Interviewer: The target is a DUF2528 family protein from Pseudomonas, with this sequence: MTTQSQIKRYTIKQAWGDHSIKLEVDHAILTPERADMHLRFWTGADDQIAEEDGDVVRAAIRAFGVNAIYHMLADYGASFKDARTAKHWSEKMRDLEGYGGETDTPYGWIGIRIVEAEAQSPSFDEVELEELAG

The starting design is a 68-residue minibinder: SRPMRYTLRLVFMRLRDGRILVIATLRDENGKDRAMRAAEVKPEDVAETVAEIEEAARAVVRRLRARQ

Computed backbone of the complex, before any changes:
């Protein structure tokens, strides 16, 4: 039985841009041990953990958000707040190697689901041309 | 049956703080992404990071083929 006190929401925002993602985490599933297993699927986990002051769970959540944003950008981008699209992207992330796949919960083996995202590239209409004087 | 073919794609971007973002995507011949990694590294570490990513990607491919 999962209590609501174990469910937390996080926002990851690009500091110098418009990309963002909102995640929901079940901390009964994403334990420090599981977060560590996930982060060490690729190299560089120690640096990511250090950037979160040794908090392996926060490092895993941050890594998930960054990876999800770039996964979306690699697939023509995404902008959504609806549950159907959020479920679709949550499933796409969990289908990657190192993410552990689906379970009987909406959080999967990893214990994370996507709630909302804004990860789109600018269009022709969103940019302006300016000739420089020199 | 013949082995599934996989492609490793690397994308490189310079970040505002001077680090290099390396995005690696392993895709099968059906267009399905099987693995992905985003890494932010110093420019002098890019070659080593790429070598590590390629080694890890080969390990992923071996595991995927073993499951076939």
């Amino acid at each position: 039985m999962t209590t609501q006190s174990q469910i937390k929401r996080y926002t990851i925002k690009q500091a110098w841009g418009d990309h963002s993602i909102k995640l929901e985490v079940d901390h009964a599933i994403l334990t420090p041990e599981r977060a560590d297993m996930h982060l060490r699927f690729w190299t560089g986990a120690d640096d990511q953990i250090a950037e979160e002051d040794g908090d392996v769970v926060r490092a895993a959540i941050r890594a998930f958000g960054v990876n999800a944003i770039y996964h979306m950008l690699a697939d023509y981008g995404a902008s959504f707040k609806d549950a159907r699209t959020a479920k679709h992207w949550s499933e796409k992330m969990r289908d990657l190697e190192g993410y552990g796949g689906e379970t009987d919960t909406p959080y999967g083996w990893i214990g994370i689901r996507i709630v909302e995202a804004e990860a789109q590239s600018p269009s022709f209409d969103e940019v302006e041309l300016e000739e420089l004087a020199g | 049956s013949r082995p599934m073919r996989y492609t490793l794609r690397l994308v490189f971007m310079r970040l505002r703080d001077g680090r290099i973002l390396v995005i690696a995507t392993l895709r099968d011949e059906n267009g399905k992404d099987r693995a992905m990694r985003a890494a932010e590294v110093k420019p002098e570490d890019v070659a080593e990071t790429v070598a590590e990513i390629e080694e890890a990607a080969r390990a992923v491919v071996r595991r995927l083929r073993a499951r076939q």

How does it sit on the target?

Designer: The structures are computed, and every effect on binding is a prediction from the modelled interface, not a measurement. The binder's third strand makes hydrogen bonds through its backbone to target Trp42, Asn67 and Glu97. Its second strand rests on target Tyr70, its helix covers target Phe41, Trp42, Thr43 and Glu97, and its loops reach target Trp16, His71 and Asp95.

Interviewer: What does the replacement E40H do?

Designer: Binder Glu40, on the third strand, has no lasting contact with the target. The candidate ranks about level with the parent sequence, meaning the best design so far, and is not kept. Histidine only grazes target Tyr70, probably too lightly to matter.

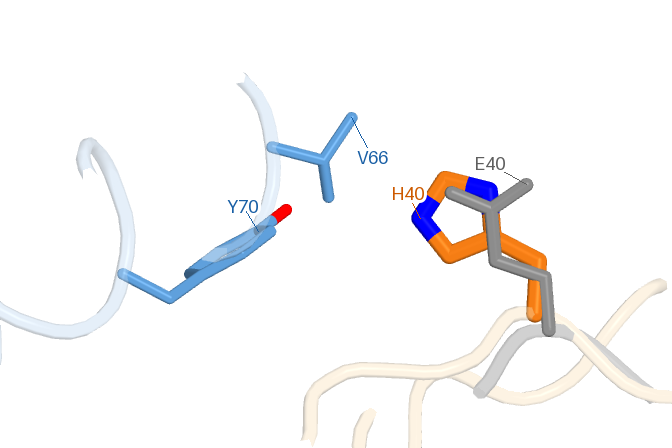
E40H near target Val66 and Tyr70, with the old side chain in gray, the new one in orange and target residues in blue. Each close-up shows one of several predicted models, with close polar atoms joined by dashes; some don't hold up in repeat predictions, and the text doesn't count them.

Interviewer: And R16V?

Designer: Binder Arg16 lies in a loop against target Trp16. Predicted affinity is essentially unchanged. Valine meets the same ring, suggesting that a small hydrocarbon can stand in for arginine there.

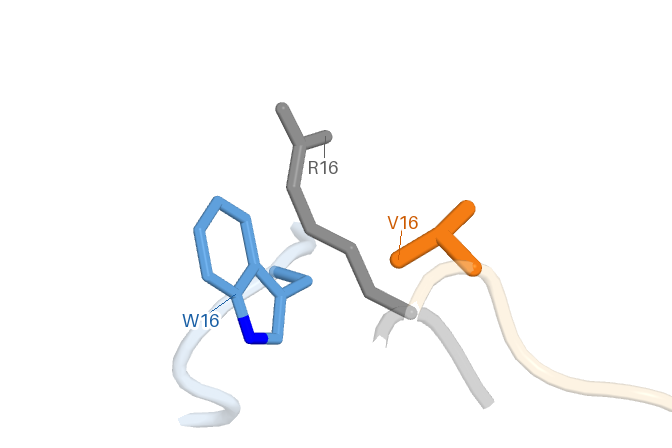
R16V beside target Trp16.

Interviewer: What about D33G together with R37V?

Designer: Binder Asp33, in a loop, touches target His71, while binder Arg37, on the third strand, lies against target Trp42 and hydrogen-bonds to the backbone of Thr43. The calculation disfavors the pair. The candidate has no reliable placement, and neither replacement can be singled out.

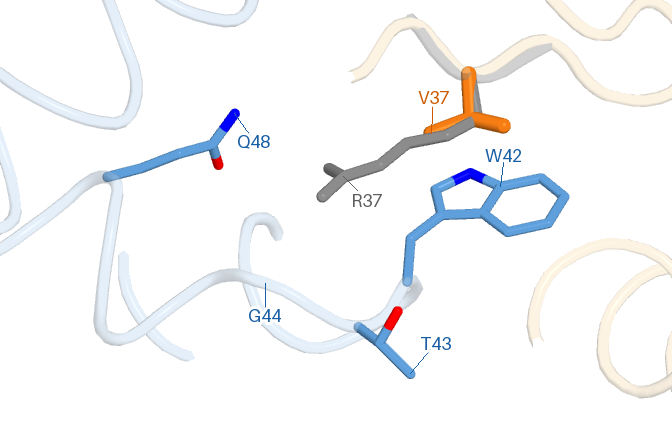
R37V laid onto the parent's pose, with target Trp42, Thr43, Gly44 and Gln48.

Interviewer: How does R67N fare?

Designer: Arg67, on the binder's helix, forms a salt bridge with target Glu97. The ranking hardly moves. That hints that the bridge is dispensable, although the asparagine's contacts are uncertain.

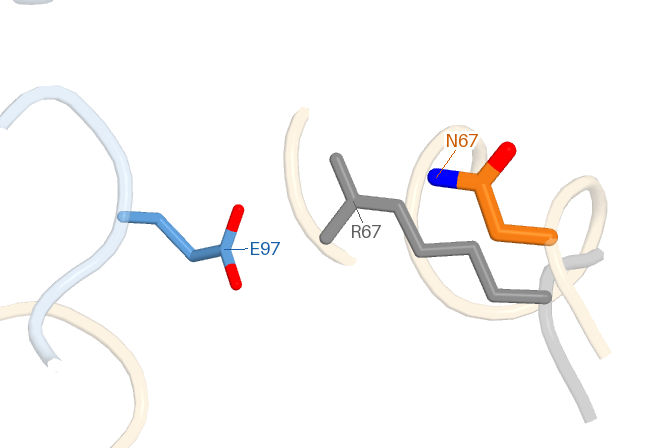
R67N near target Glu97.

Interviewer: What happens with M36S?

Designer: Binder Met36, on the third strand, nestles against target Asn67 and Leu96, and its backbone hydrogen-bonds to target Trp42. The modelled interface deteriorates. No dependable pose emerges, but serine is plausibly too small and polar to fill that space.

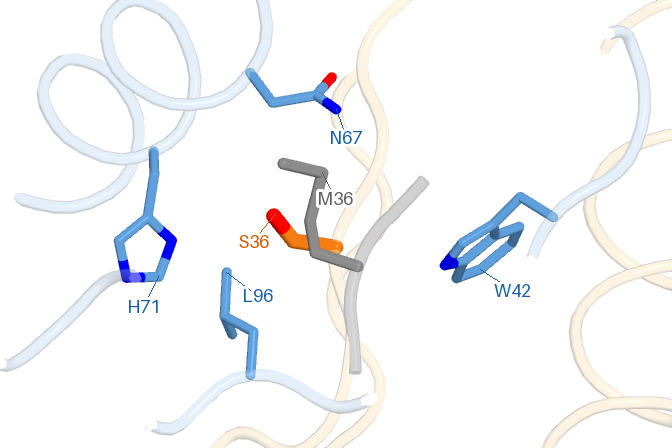
M36S among target Trp42, Asn67, His71 and Leu96.

Interviewer: And E52Q?

Designer: Glu52, on the binder's helix, touches target Thr43 and hydrogen-bonds to it. The calculation has no real preference. Glutamine keeps both interactions, so the negative charge appears unnecessary.

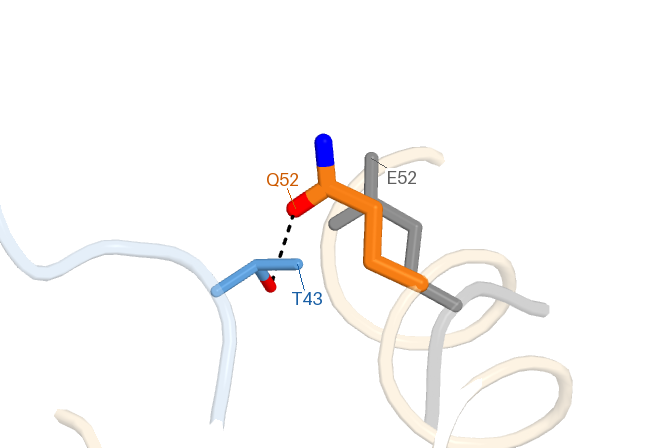
E52Q beside target Thr43.

Interviewer: What does R63M do?

Designer: Binder Arg63, also on the helix, just brushes target Phe41. This candidate ranks about the same. Methionine settles against target Phe41 and Glu97, but binder Glu52 loses its hydrogen bond to target Thr43, and binder Val60 leaves target Glu97. The gains and losses may cancel.

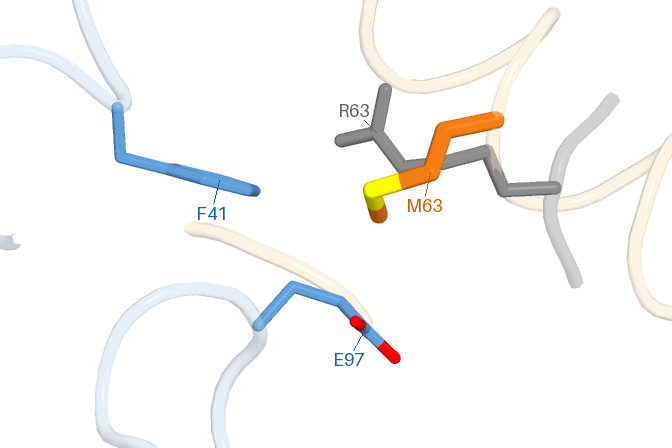
R63M with target Phe41 and Glu97.

Interviewer: What about E52R?

Designer: This again replaces the binder glutamate that bonds to target Thr43. Predicted affinity decreases. The pose is too uncertain to read, but since glutamine is tolerated, arginine's length or positive charge is a likelier cause than loss of the acid.

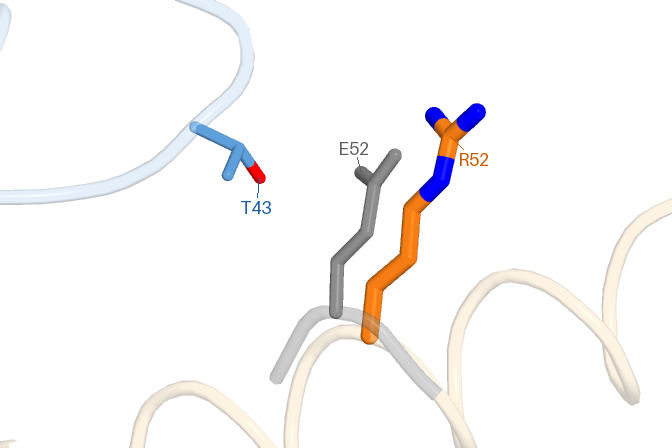
E52R near target Thr43.

Interviewer: And E40D?

Designer: This shortens binder Glu40, which has no steady partner on the target. The ranking stays level, so the starting design remains the parent sequence. Aspartate cannot be placed with confidence, but as with histidine, the position seems to matter little here.

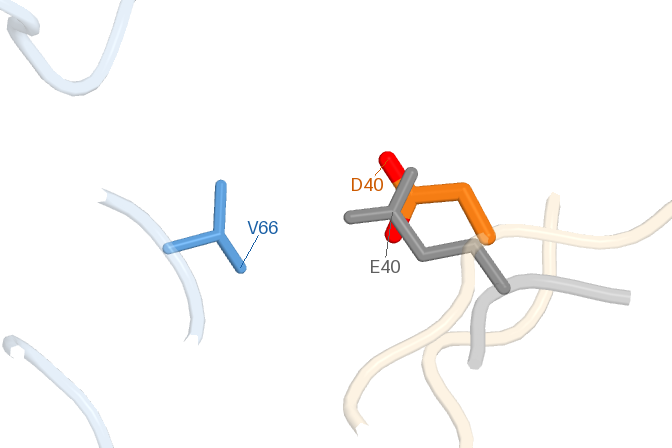
E40D near target Val66.

Interviewer: How does A38G fare?

Designer: Binder Ala38, on the third strand, sits against target Tyr70, and its backbone hydrogen-bonds to target Asn67. The modelled interface improves, and this candidate becomes the parent sequence. Glycine only skims Tyr70, but binder Val11 and Met13 now reach target Ala74 and Leu73 respectively, and binder Arg16 bonds to the backbone of target Trp16.

In exchange, binder Asp33 stops packing against target His71, and the hydrogen bonds from binder Met36 to target Trp42 and binder Glu52 to target Thr43 disappear. Removing the methyl group may let the sheet settle differently, bringing its first strand onto the target.

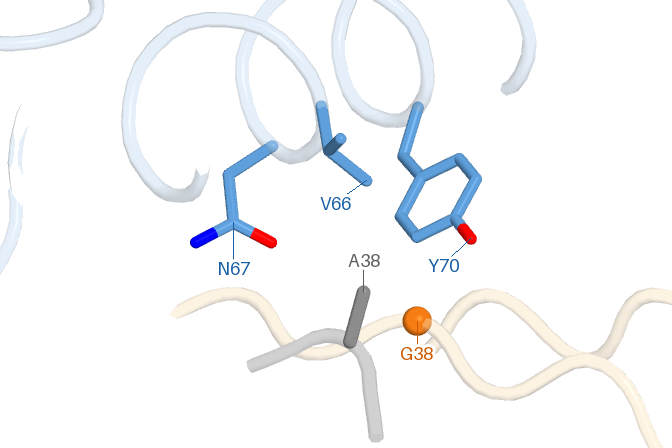
A38G with target Val66, Asn67 and Tyr70.

Interviewer: What happens with R34W?

Designer: In the new parent sequence, Arg34 on the binder's third strand holds target Glu97 through both a backbone-to-backbone hydrogen bond and a salt bridge. The candidate ranks worse. Tryptophan keeps only the backbone bond, and the binder's helix loses packing against target Phe41, Trp42 and Glu97. A new salt bridge from binder Arg27 to target Asp75 apparently cannot compensate.

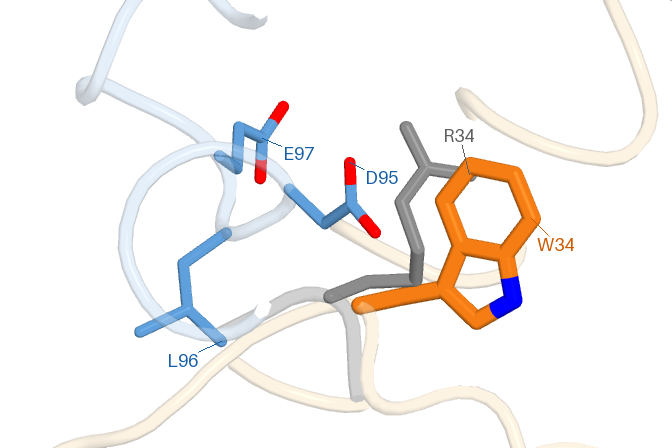
R34W beside target Asp95, Leu96 and Glu97.

Interviewer: And L21F combined with D33A?

Designer: Binder Leu21, on the second strand, leans on target Tyr70. Binder Asp33 now hydrogen-bonds to target His71 and forms a salt bridge with target Lys92. Predicted affinity decreases sharply, and there is no trustworthy pose. Crowding by phenylalanine and loss of the aspartate's polar contacts could each contribute.

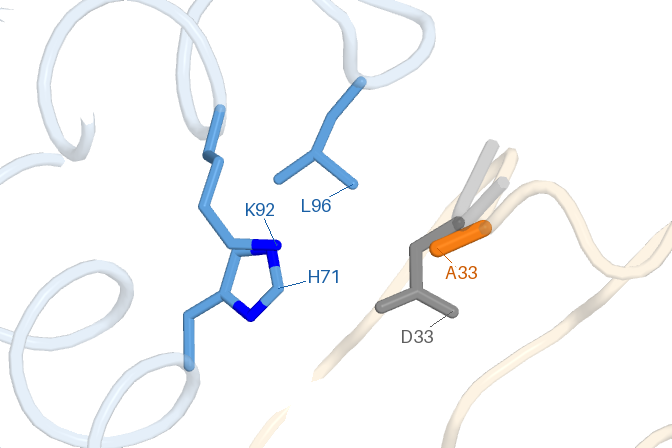
D33A, from the paired replacements, with target His71, Lys92 and Leu96.

Interviewer: What does V11D do?

Designer: Binder Val11, on the first strand, rests against target Ala74. The replacement is disfavored by the calculation. Aspartate scarcely reaches Ala74, and binder Asp33 loses its hydrogen bond to target His71. A charged group probably suits this nonpolar spot poorly.

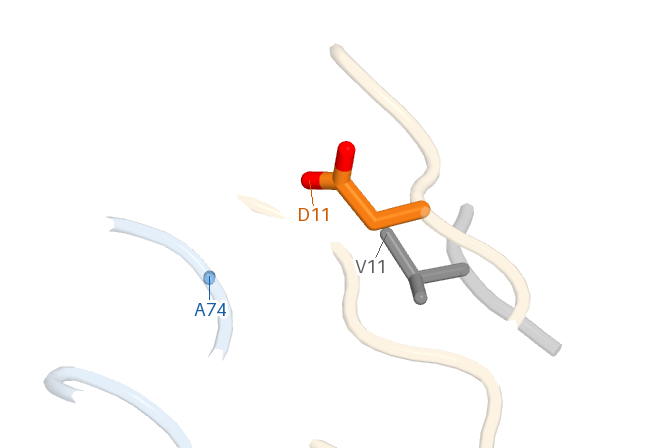
V11D beside target Ala74.

Interviewer: What about D33A alone?

Designer: This isolates the binder aspartate that engages target His71 and Lys92. The modelled interface deteriorates. Alanine makes only glancing contact with target His71, Asp95 and Leu96, and binder Val11, Met13 and Ile23 lose their packing around target Leu73 and Ala74. Aspartate may therefore help position the whole sheet. The drop is smaller than with L21F included, suggesting that phenylalanine adds its own cost.

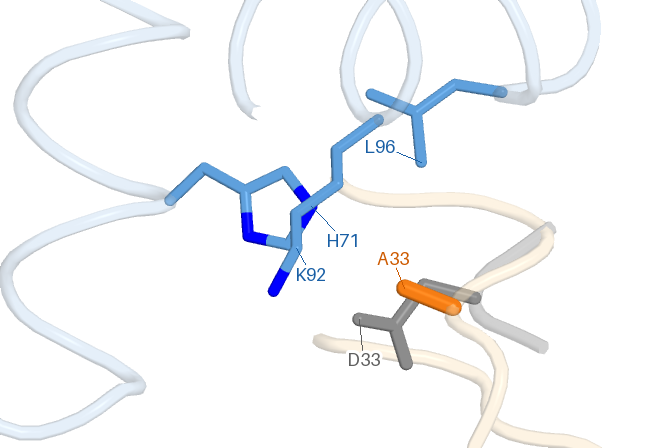
D33A alone, with target His71, Lys92 and Leu96.

Interviewer: How do R37F and A39R fare together?

Designer: Both are on the binder's third strand, where Arg37 lies on target Trp42 and bonds to the backbone of target Thr43, and Ala39 lightly touches target Tyr70. The candidate ranks better, and both replacements join the parent sequence. Phenylalanine keeps the Trp42 contact without the hydrogen bond, the new arginine grazes Thr43, and binder Met13 gains contact with target Pro122. Aromatic packing is a plausible explanation, but neither replacement is tested alone.

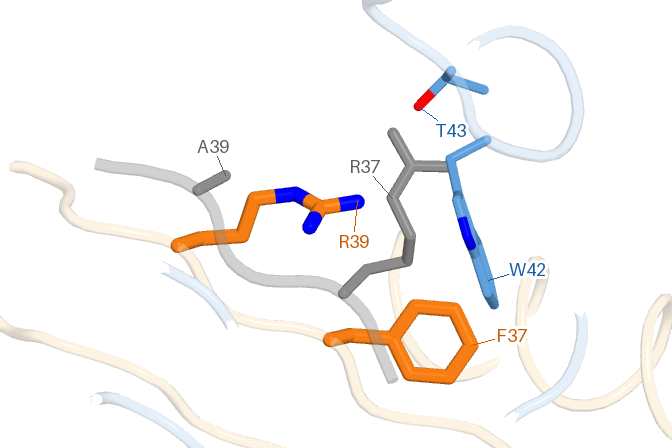
R37F and A39R with target Trp42 and Thr43.

Interviewer: And M36L?

Designer: In this parent sequence, binder Met36 touches target Asn67, Tyr70, His71 and Leu96. Predicted affinity increases greatly, and the replacement is kept. Leucine retains those contacts except Tyr70, so contacts alone do not explain the gain. Unlike serine, it preserves hydrophobic bulk, and being less flexible than methionine, it may cost less to hold in place.

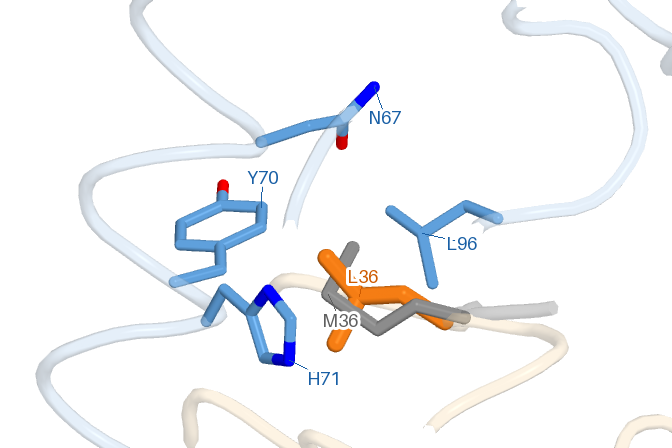
M36L among target Asn67, Tyr70, His71 and Leu96.

Interviewer: Which design ranks best overall?

Designer: The one carrying M36L, R37F, A38G and A39R. It ranks far better than the start, and its interface is predicted with confidence. Its sequence is: SRPMRYTLRLVFMRLRDGRILVIATLRDENGKDRALFGREVKPEDVAETVAEIEEAARAVVRRLRARQ

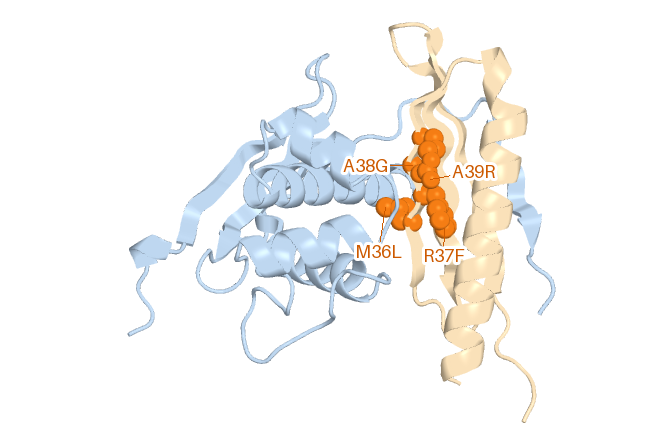
The whole final complex, with the target in pale blue, the binder in pale orange and side chains that differ from the start as orange spheres.

Interviewer: So what does this target want from a binder?

Designer: The predictions favor an interface centered on the binder's third strand: leucine at 36 against target Asn67, His71 and Leu96, glycine at 38, and phenylalanine at 37 on target Trp42, tested only alongside arginine at 39. Next to these, nonpolar binder residues Val11, Met13, Leu21 and Ile23 cover the target helix at Tyr70, Leu73 and Ala74.

They also favor matched polar partners beside that core, with binder Asp33 facing target His71 and Lys92, and binder Arg34 facing target Glu97. The binder's helix adds contacts with target Phe41, Trp42 and Glu97. Binder positions 16, 40, 63 and 67 tolerate the replacements tried, at least in the starting design.

The calculations argue against a small polar side chain at binder position 36, an acid at 11, arginine at 52, alanine at 33, tryptophan at 34 and, less certainly, phenylalanine at 21.